Substitutions in a nanobody against a DUF1320 domain-containing protein

The nanobody covered a mostly helical surface of its target, a DUF1320 domain-containing protein from Pasteurellaceae. This surface combined charged side chains, a cluster of aromatic rings and a short loop.

Target sequence: MYVTIDELTTAFARKTLVQLSNDEPTATEPNLTVLDTAIKVAEERIDAALRSRYTLPLTQVPTLISQHALTLARYWLYARRPETKMPETVKETYTQAVKELEQIANGKLHLGIAESAVEKSNDLLPDNSEYEVRATQRINTDGY

Starting nanobody sequence: EVQLVESGGGLVQAGGSLRLSCVASGITIANRVMAWYRQPPGNERDWVATIVGRGTFYADSVKGRFTVSRDNAKNTLYLQMNSLEPEDTATYYCWDFELNIWGQGTLVTVSS

Predicted complex (target, then binder):
Amino acid sequence: MYVTIDELTTAFARKTLVQLSNDEPTATEPNLTVLDTAIKVAEERIDAALRSRYTLPLTQVPTLISQHALTLARYWLYARRPETKMPETVKETYTQAVKELEQIANGKLHLGIAESAVEKSNDLLPDNSEYEVRATQRINTDGY
Amino acid sequence: EVQLVESGGGLVQAGGSLRLSCVASGITIANRVMAWYRQPPGNERDWVATIVGRGTFYADSVKGRFTVSRDNAKNTLYLQMNSLEPEDTATYYCWDFELNIWGQGTLVTVSS
């Protein structure tokens, strides 16, 4: 588990969660089943990115992973109601979260926790990593 | 250009079964969050099922009757619909979570 319902309701406005998680316009409480589904969808997406490099479930959940889980859960809540306009900030933060998850999956970004015993780190910290990222589009040179 | 194309809809008797397909082009659907939605006549679209990683998630109204799956080799998302009821009559849409794109839909009509 990367994030709880309590963390979700602390991170985002309650009125927004009530509106996004209910089909009835008169609802006054968040639909906890819908919120739990949003969290589970987000967690499964994160696990898909981590599975090749980390033993799951994680024994230590980095703050970055909890932040991505919140971002993805919010995106799903908006997306599940296609008639509700999605704010540009929600889409932008989602896009960045997926980009960072893919960098974790291919070894360009490290979580600072133990990796799977069979996983090789493909992240050698080259001396020219920042400049080379600007000069090339290679997938293994975009970080470190 | 990314496209999702649904097929497999049609007329079916109550209690029957139908399998919908959604063929994706322009993206590889493996490991993506994808979903089925449906729009009953005169109503808004309702969420039906989501597939992500190893997880599948269903609306309460379809649990135990519908199964979402995908075939990565064919780049195709499926919705197996069993024990169909007249209230399942709707246009069914395939949806890609990450790009927020929809297919054109396929009509399912369940007669009593």

Residues are numbered sequentially along each chain, not by an antibody scheme. All structures and binding effects described here were computed, not measured.

At the start, the binder's CDR2 lay along the target helix running through T37, V41 and R45, CDR3 met the target's Y75, W76 and Y94, and framework residues covered the loop around target P82. Each design was compared with the incumbent, the best design up to that point.

Swapped into the starting design, the CDR3 substitution E98→D did not alter predicted binding. Glutamate had formed a salt bridge with target R45 and rested against target Y94. The shorter aspartate kept the bridge and made hydrogen bonds to Y94, while binder R54 lost contact with target R51. Either acid seemed able to serve, and E98 stayed.

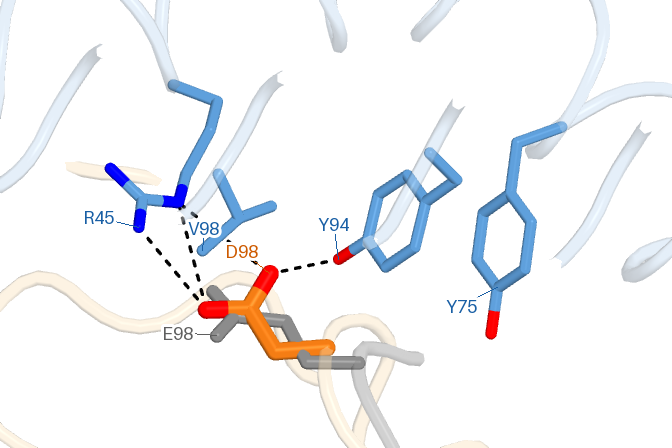
E98→D with target R45, Y75, Y94 and V98, showing the old side chain in gray, the new one in orange and target residues in blue. Dashes in these pictures mark polar contacts in a single prediction; only those that persist from model to model count as bonds in the text.

R54→Q, in CDR2, weakened predicted binding. Arginine had lain against target R51, putting two positive charges close together. Glutamine would remove that repulsion, but the variant could not be placed reliably on the target. The larger side chain's contact may have been worth more than its charge cost, and R54 was kept.

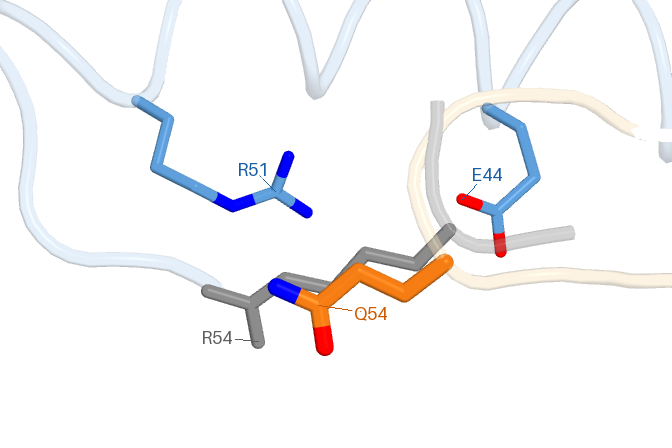
R54→Q with target E44 and R51.

V52→I, also in CDR2, was expected to lower affinity sharply. Valine had nestled among target V41, E44 and R45, and with isoleucine no dependable binding arrangement emerged. One extra carbon may have been too much for a snug site, so valine remained.

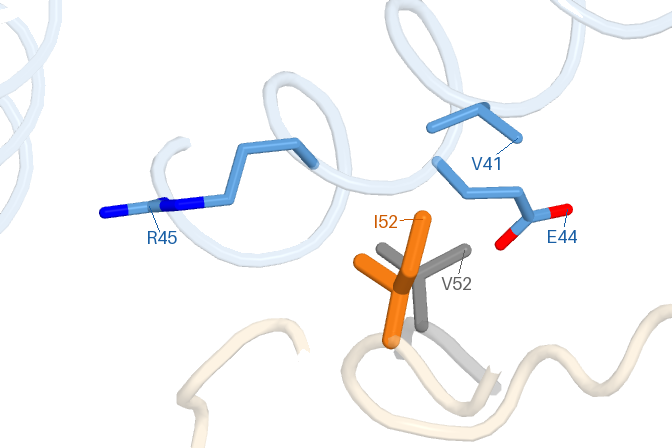
V52→I with target V41, E44 and R45.

Against the target, the CDR3 variant N100→E was predicted to perform better than the incumbent. Asparagine had only grazed target Y75. Glutamate, longer and negatively charged, reached target K91 and formed a salt bridge, which probably accounted for the gain, although several contacts shifted elsewhere. This design became the incumbent.

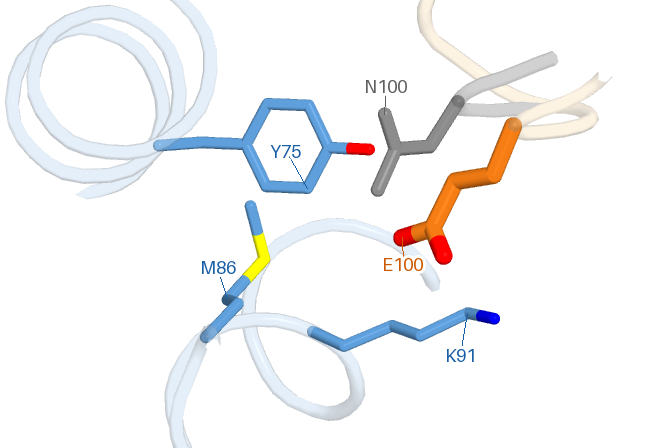
N100→E with target Y75, M86 and K91.

Introduced into this new incumbent, G55→H severely impaired predicted binding. The backbone of this CDR2 glycine had made a hydrogen bond to target E44, whereas the histidine variant had no trustworthy placement. Glycine allows close approaches and backbone angles that other residues resist, and either could have mattered. The substitution was dropped.

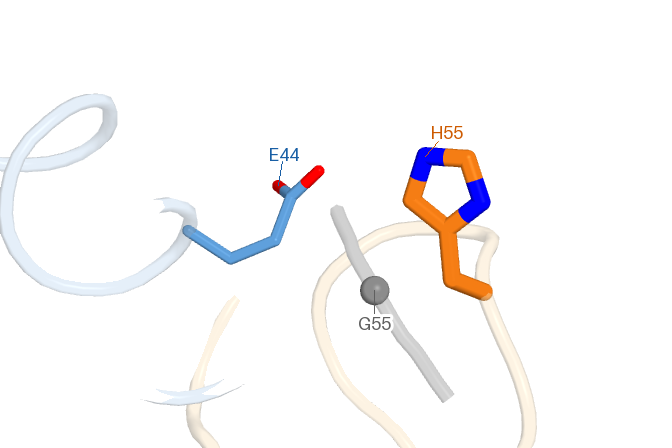
G55→H with target E44.

R54→Y left predicted binding essentially unchanged. Like arginine in the incumbent, tyrosine lay against target R51 and kept a backbone hydrogen bond to target E44. The charge repulsion disappeared and CDR3 gained polar contacts, without a net benefit. Together with the glutamine result, this suggested that a large side chain mattered more here than charge. R54 stayed.

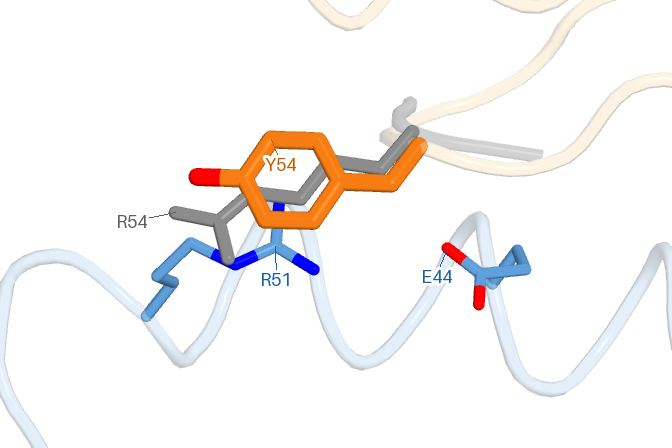
R54→Y with target E44 and R51.

G55→S was expected to reduce affinity greatly. Serine touched target E44 but lost glycine's backbone hydrogen bond to it, and neighboring binder R54 lost contact with target R51. Since even a small side chain was costly, the loop probably depended on glycine for its shape. Glycine was retained.

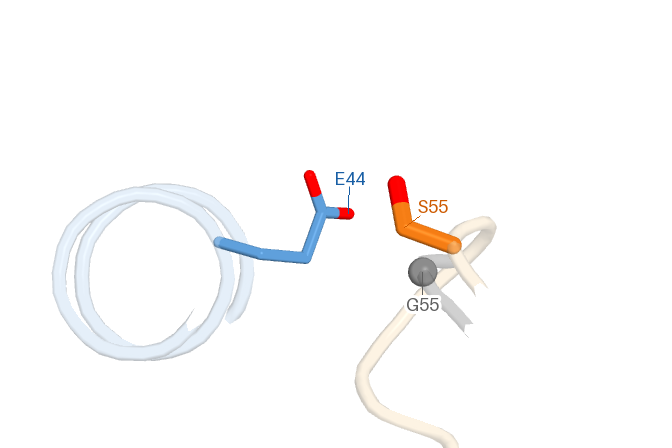
G55→S with target E44.

The CDR2 variant F57→W fared worse than the incumbent in the predictions. Phenylalanine had covered target T37, K40 and V41, and tryptophan covered the same residues plus target E44. The contacts did not explain the loss, though the larger ring may have fitted the helix less well. F57 stayed.

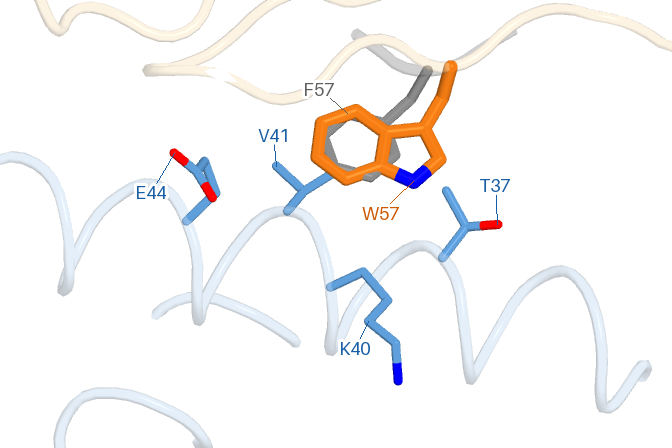
F57→W with target T37, K40, V41 and E44.

Placed in CDR1 of the incumbent, V33→Y greatly boosted predicted binding. Valine had touched only target R45, while tyrosine spanned both R45 and V41. Binder E98 also regained its salt bridge to target R45, absent from the incumbent's model, and made a hydrogen bond to target Y94. The ring probably filled space that valine had left open, and this design became the incumbent.

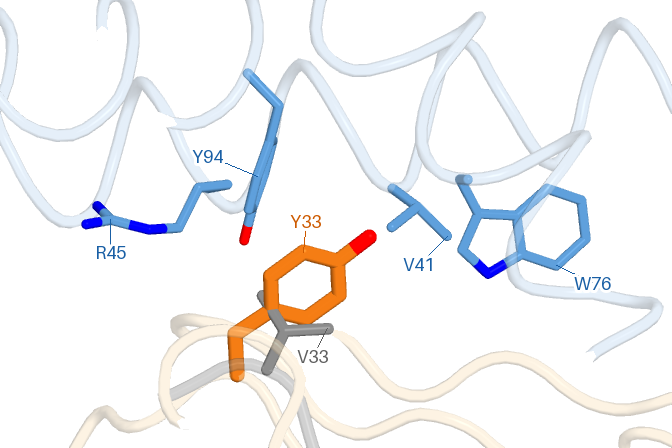
V33→Y with target V41, R45, W76 and Y94.

E100→L markedly weakened predicted binding. Glutamate had by now both its salt bridge to target K91 and a hydrogen bond to target Y75. Leucine could form neither and merely brushed Y75, while binder Y33 and E98 also lost contacts. This supported the idea that the position needed an acid able to reach the lysine, and E100 was kept.

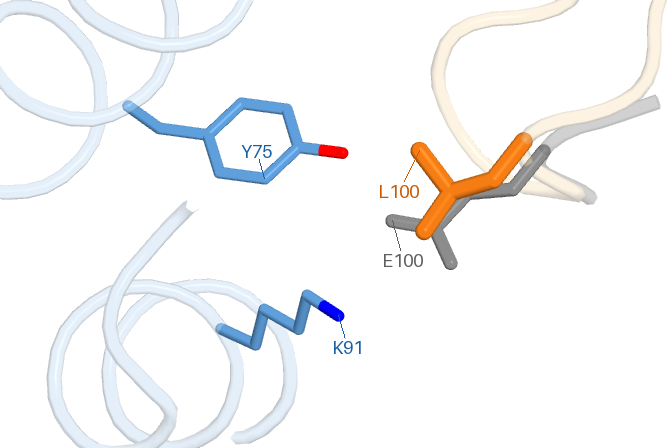
E100→L with target Y75 and K91.

F97→Y, in CDR3, was expected to raise affinity. Phenylalanine had sat against target Y75, W76 and A79, with a backbone hydrogen bond to Y75. Tyrosine kept that bond and the packing with W76 and A79, and added a hydrogen bond to W76. Elsewhere, binder D46 gained a salt bridge to target R81, and binder E98 left target Y94. The hydroxyl plausibly helped anchor the ring, and this design became the incumbent.

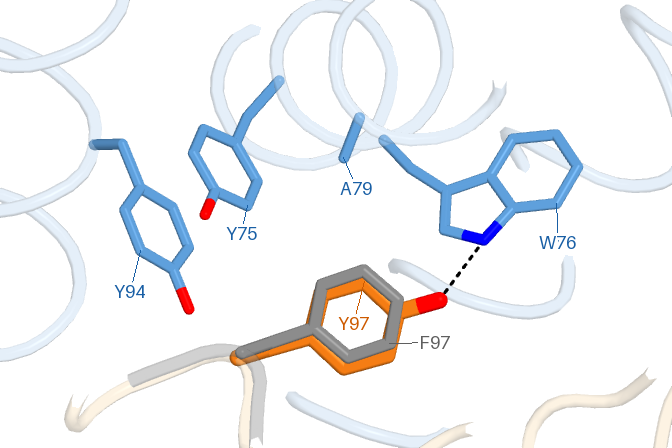
F97→Y with target Y75, W76, A79 and Y94.

The Y97→L variant was predicted to perform far worse than the incumbent. Leucine kept the backbone hydrogen bond to target Y75 and leaned on that residue, but lost tyrosine's contacts with target W76 and A79. The bridge from binder D46 to target R81 also went. Hydrophobicity alone seemed insufficient, and Y97 stayed.

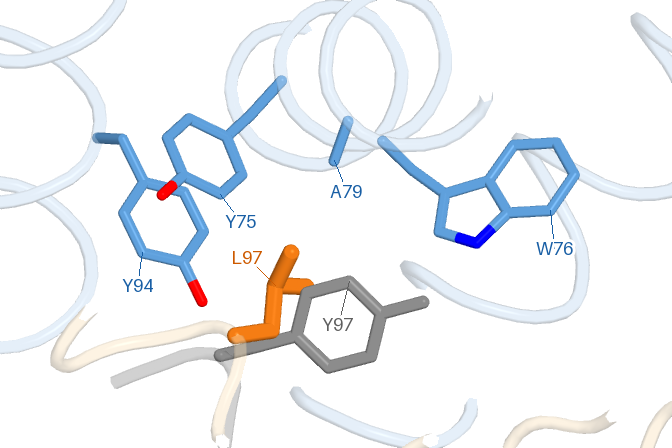
Y97→L with target Y75, W76, A79 and Y94.

Swapped into the incumbent, F57→L badly impaired predicted binding. Phenylalanine had stretched across target T37, K40, V41 and E44 in this background, and the leucine variant found no convincing position on the target. With tryptophan also unfavorable, the site appeared to suit phenylalanine's particular size and flat shape, so it was retained.

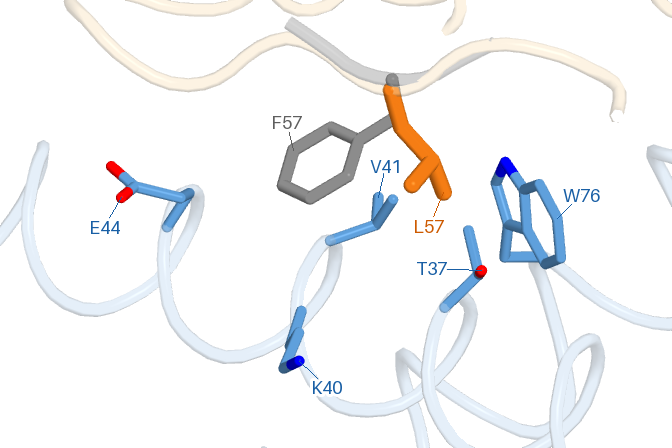
F57→L, laid onto the earlier design's pose, with target T37, K40, V41, E44 and W76.

Y97→V weakened predicted binding by a wide margin. Valine touched only target Y75, losing both of tyrosine's hydrogen bonds and its packing with target W76 and A79. Binder D46, E100 and W102 lost contacts too. A short, branched side chain probably could not fill the ring's space, and the substitution was discarded.

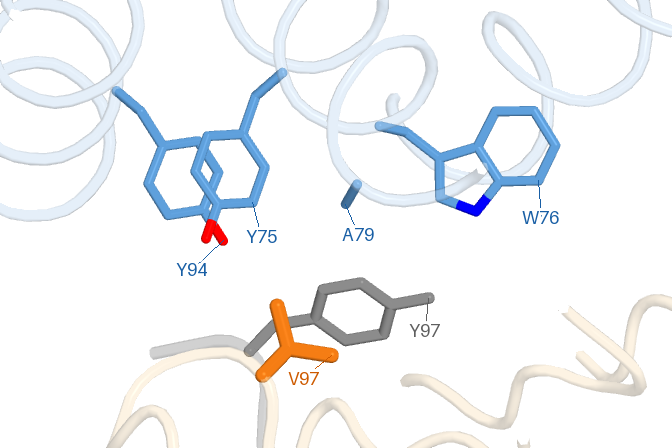
Y97→V with target Y75, W76, A79 and Y94.

E98→V in the binder was expected to lower affinity steeply. Glutamate had paired with target R45 and touched target V98, despite lying near the like-charged target E102. No reliable complex was obtained with valine. Because aspartate had been tolerated earlier, loss of the negative charge was a likely cause, and E98 stayed.

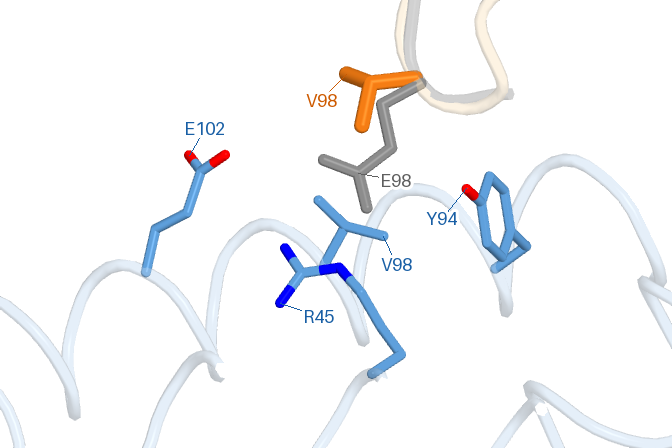
Binder E98→V, laid onto the earlier design's pose, with target R45, Y94, V98 and E102.

In the predictions, the Y97→R variant fell far below the incumbent. Arginine lay against target Y75 and Y94 and made a hydrogen bond to Y94, but gave up the backbone bond to Y75 and all contact with target W76 and A79. Binder Y33, V52 and E98 each lost a contact as well. Length and polarity apparently could not replace an aromatic ring, and Y97 remained.

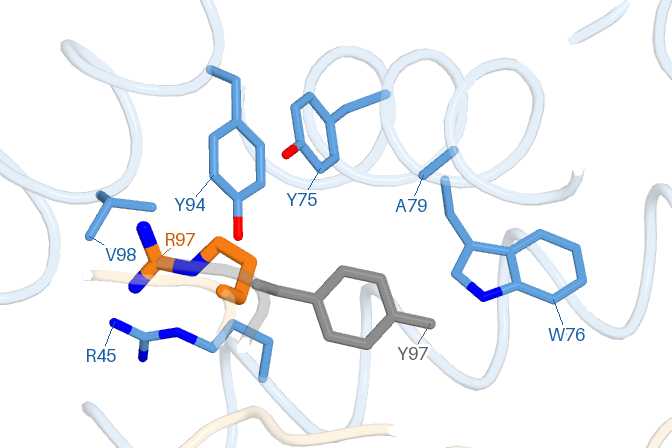
Y97→R with target R45, Y75, W76, A79, Y94 and V98.

The best design overall carried V33→Y, F97→Y and N100→E. It was predicted to bind far better than the starting nanobody, with a confidently modelled interface.

Final nanobody sequence: EVQLVESGGGLVQAGGSLRLSCVASGITIANRYMAWYRQPPGNERDWVATIVGRGTFYADSVKGRFTVSRDNAKNTLYLQMNSLEPEDTATYYCWDYELEIWGQGTLVTVSS

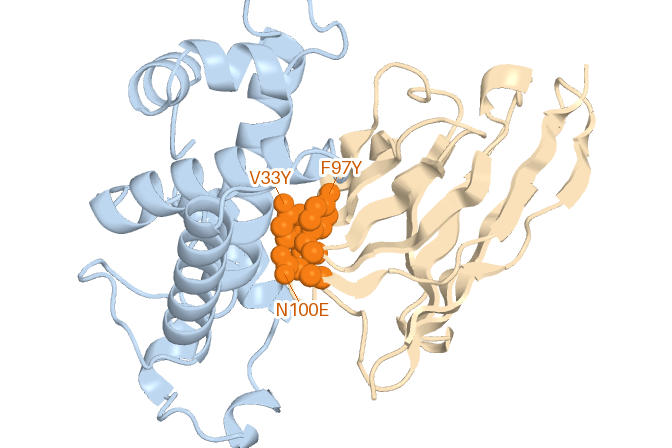
The final complex, with the target in pale blue, the binder in pale orange and the side chains that differ from the start as orange spheres.

For this target, the predictions favored three aromatic anchors in the binder: tyrosine at 33 across target V41 and R45, phenylalanine at 57 along the helix from target T37 to E44, and tyrosine at 97 against target W76 and A79. They also favored two acids in CDR3, glutamate or aspartate at 98 for target R45 and glutamate at 100 for target K91. CDR2 did best with valine at 52, glycine at 55 and a large residue, arginine or tyrosine, at 54. The binder's framework residues Y37, E44, D46, W47 and W102 met the target in and near its R81 to E83 loop, but were never varied.

The predictions disfavored added bulk at 52 or 55, glutamine at 54, a larger or smaller side chain at 57, non-aromatic residues at 97, and hydrophobic replacements for either CDR3 acid.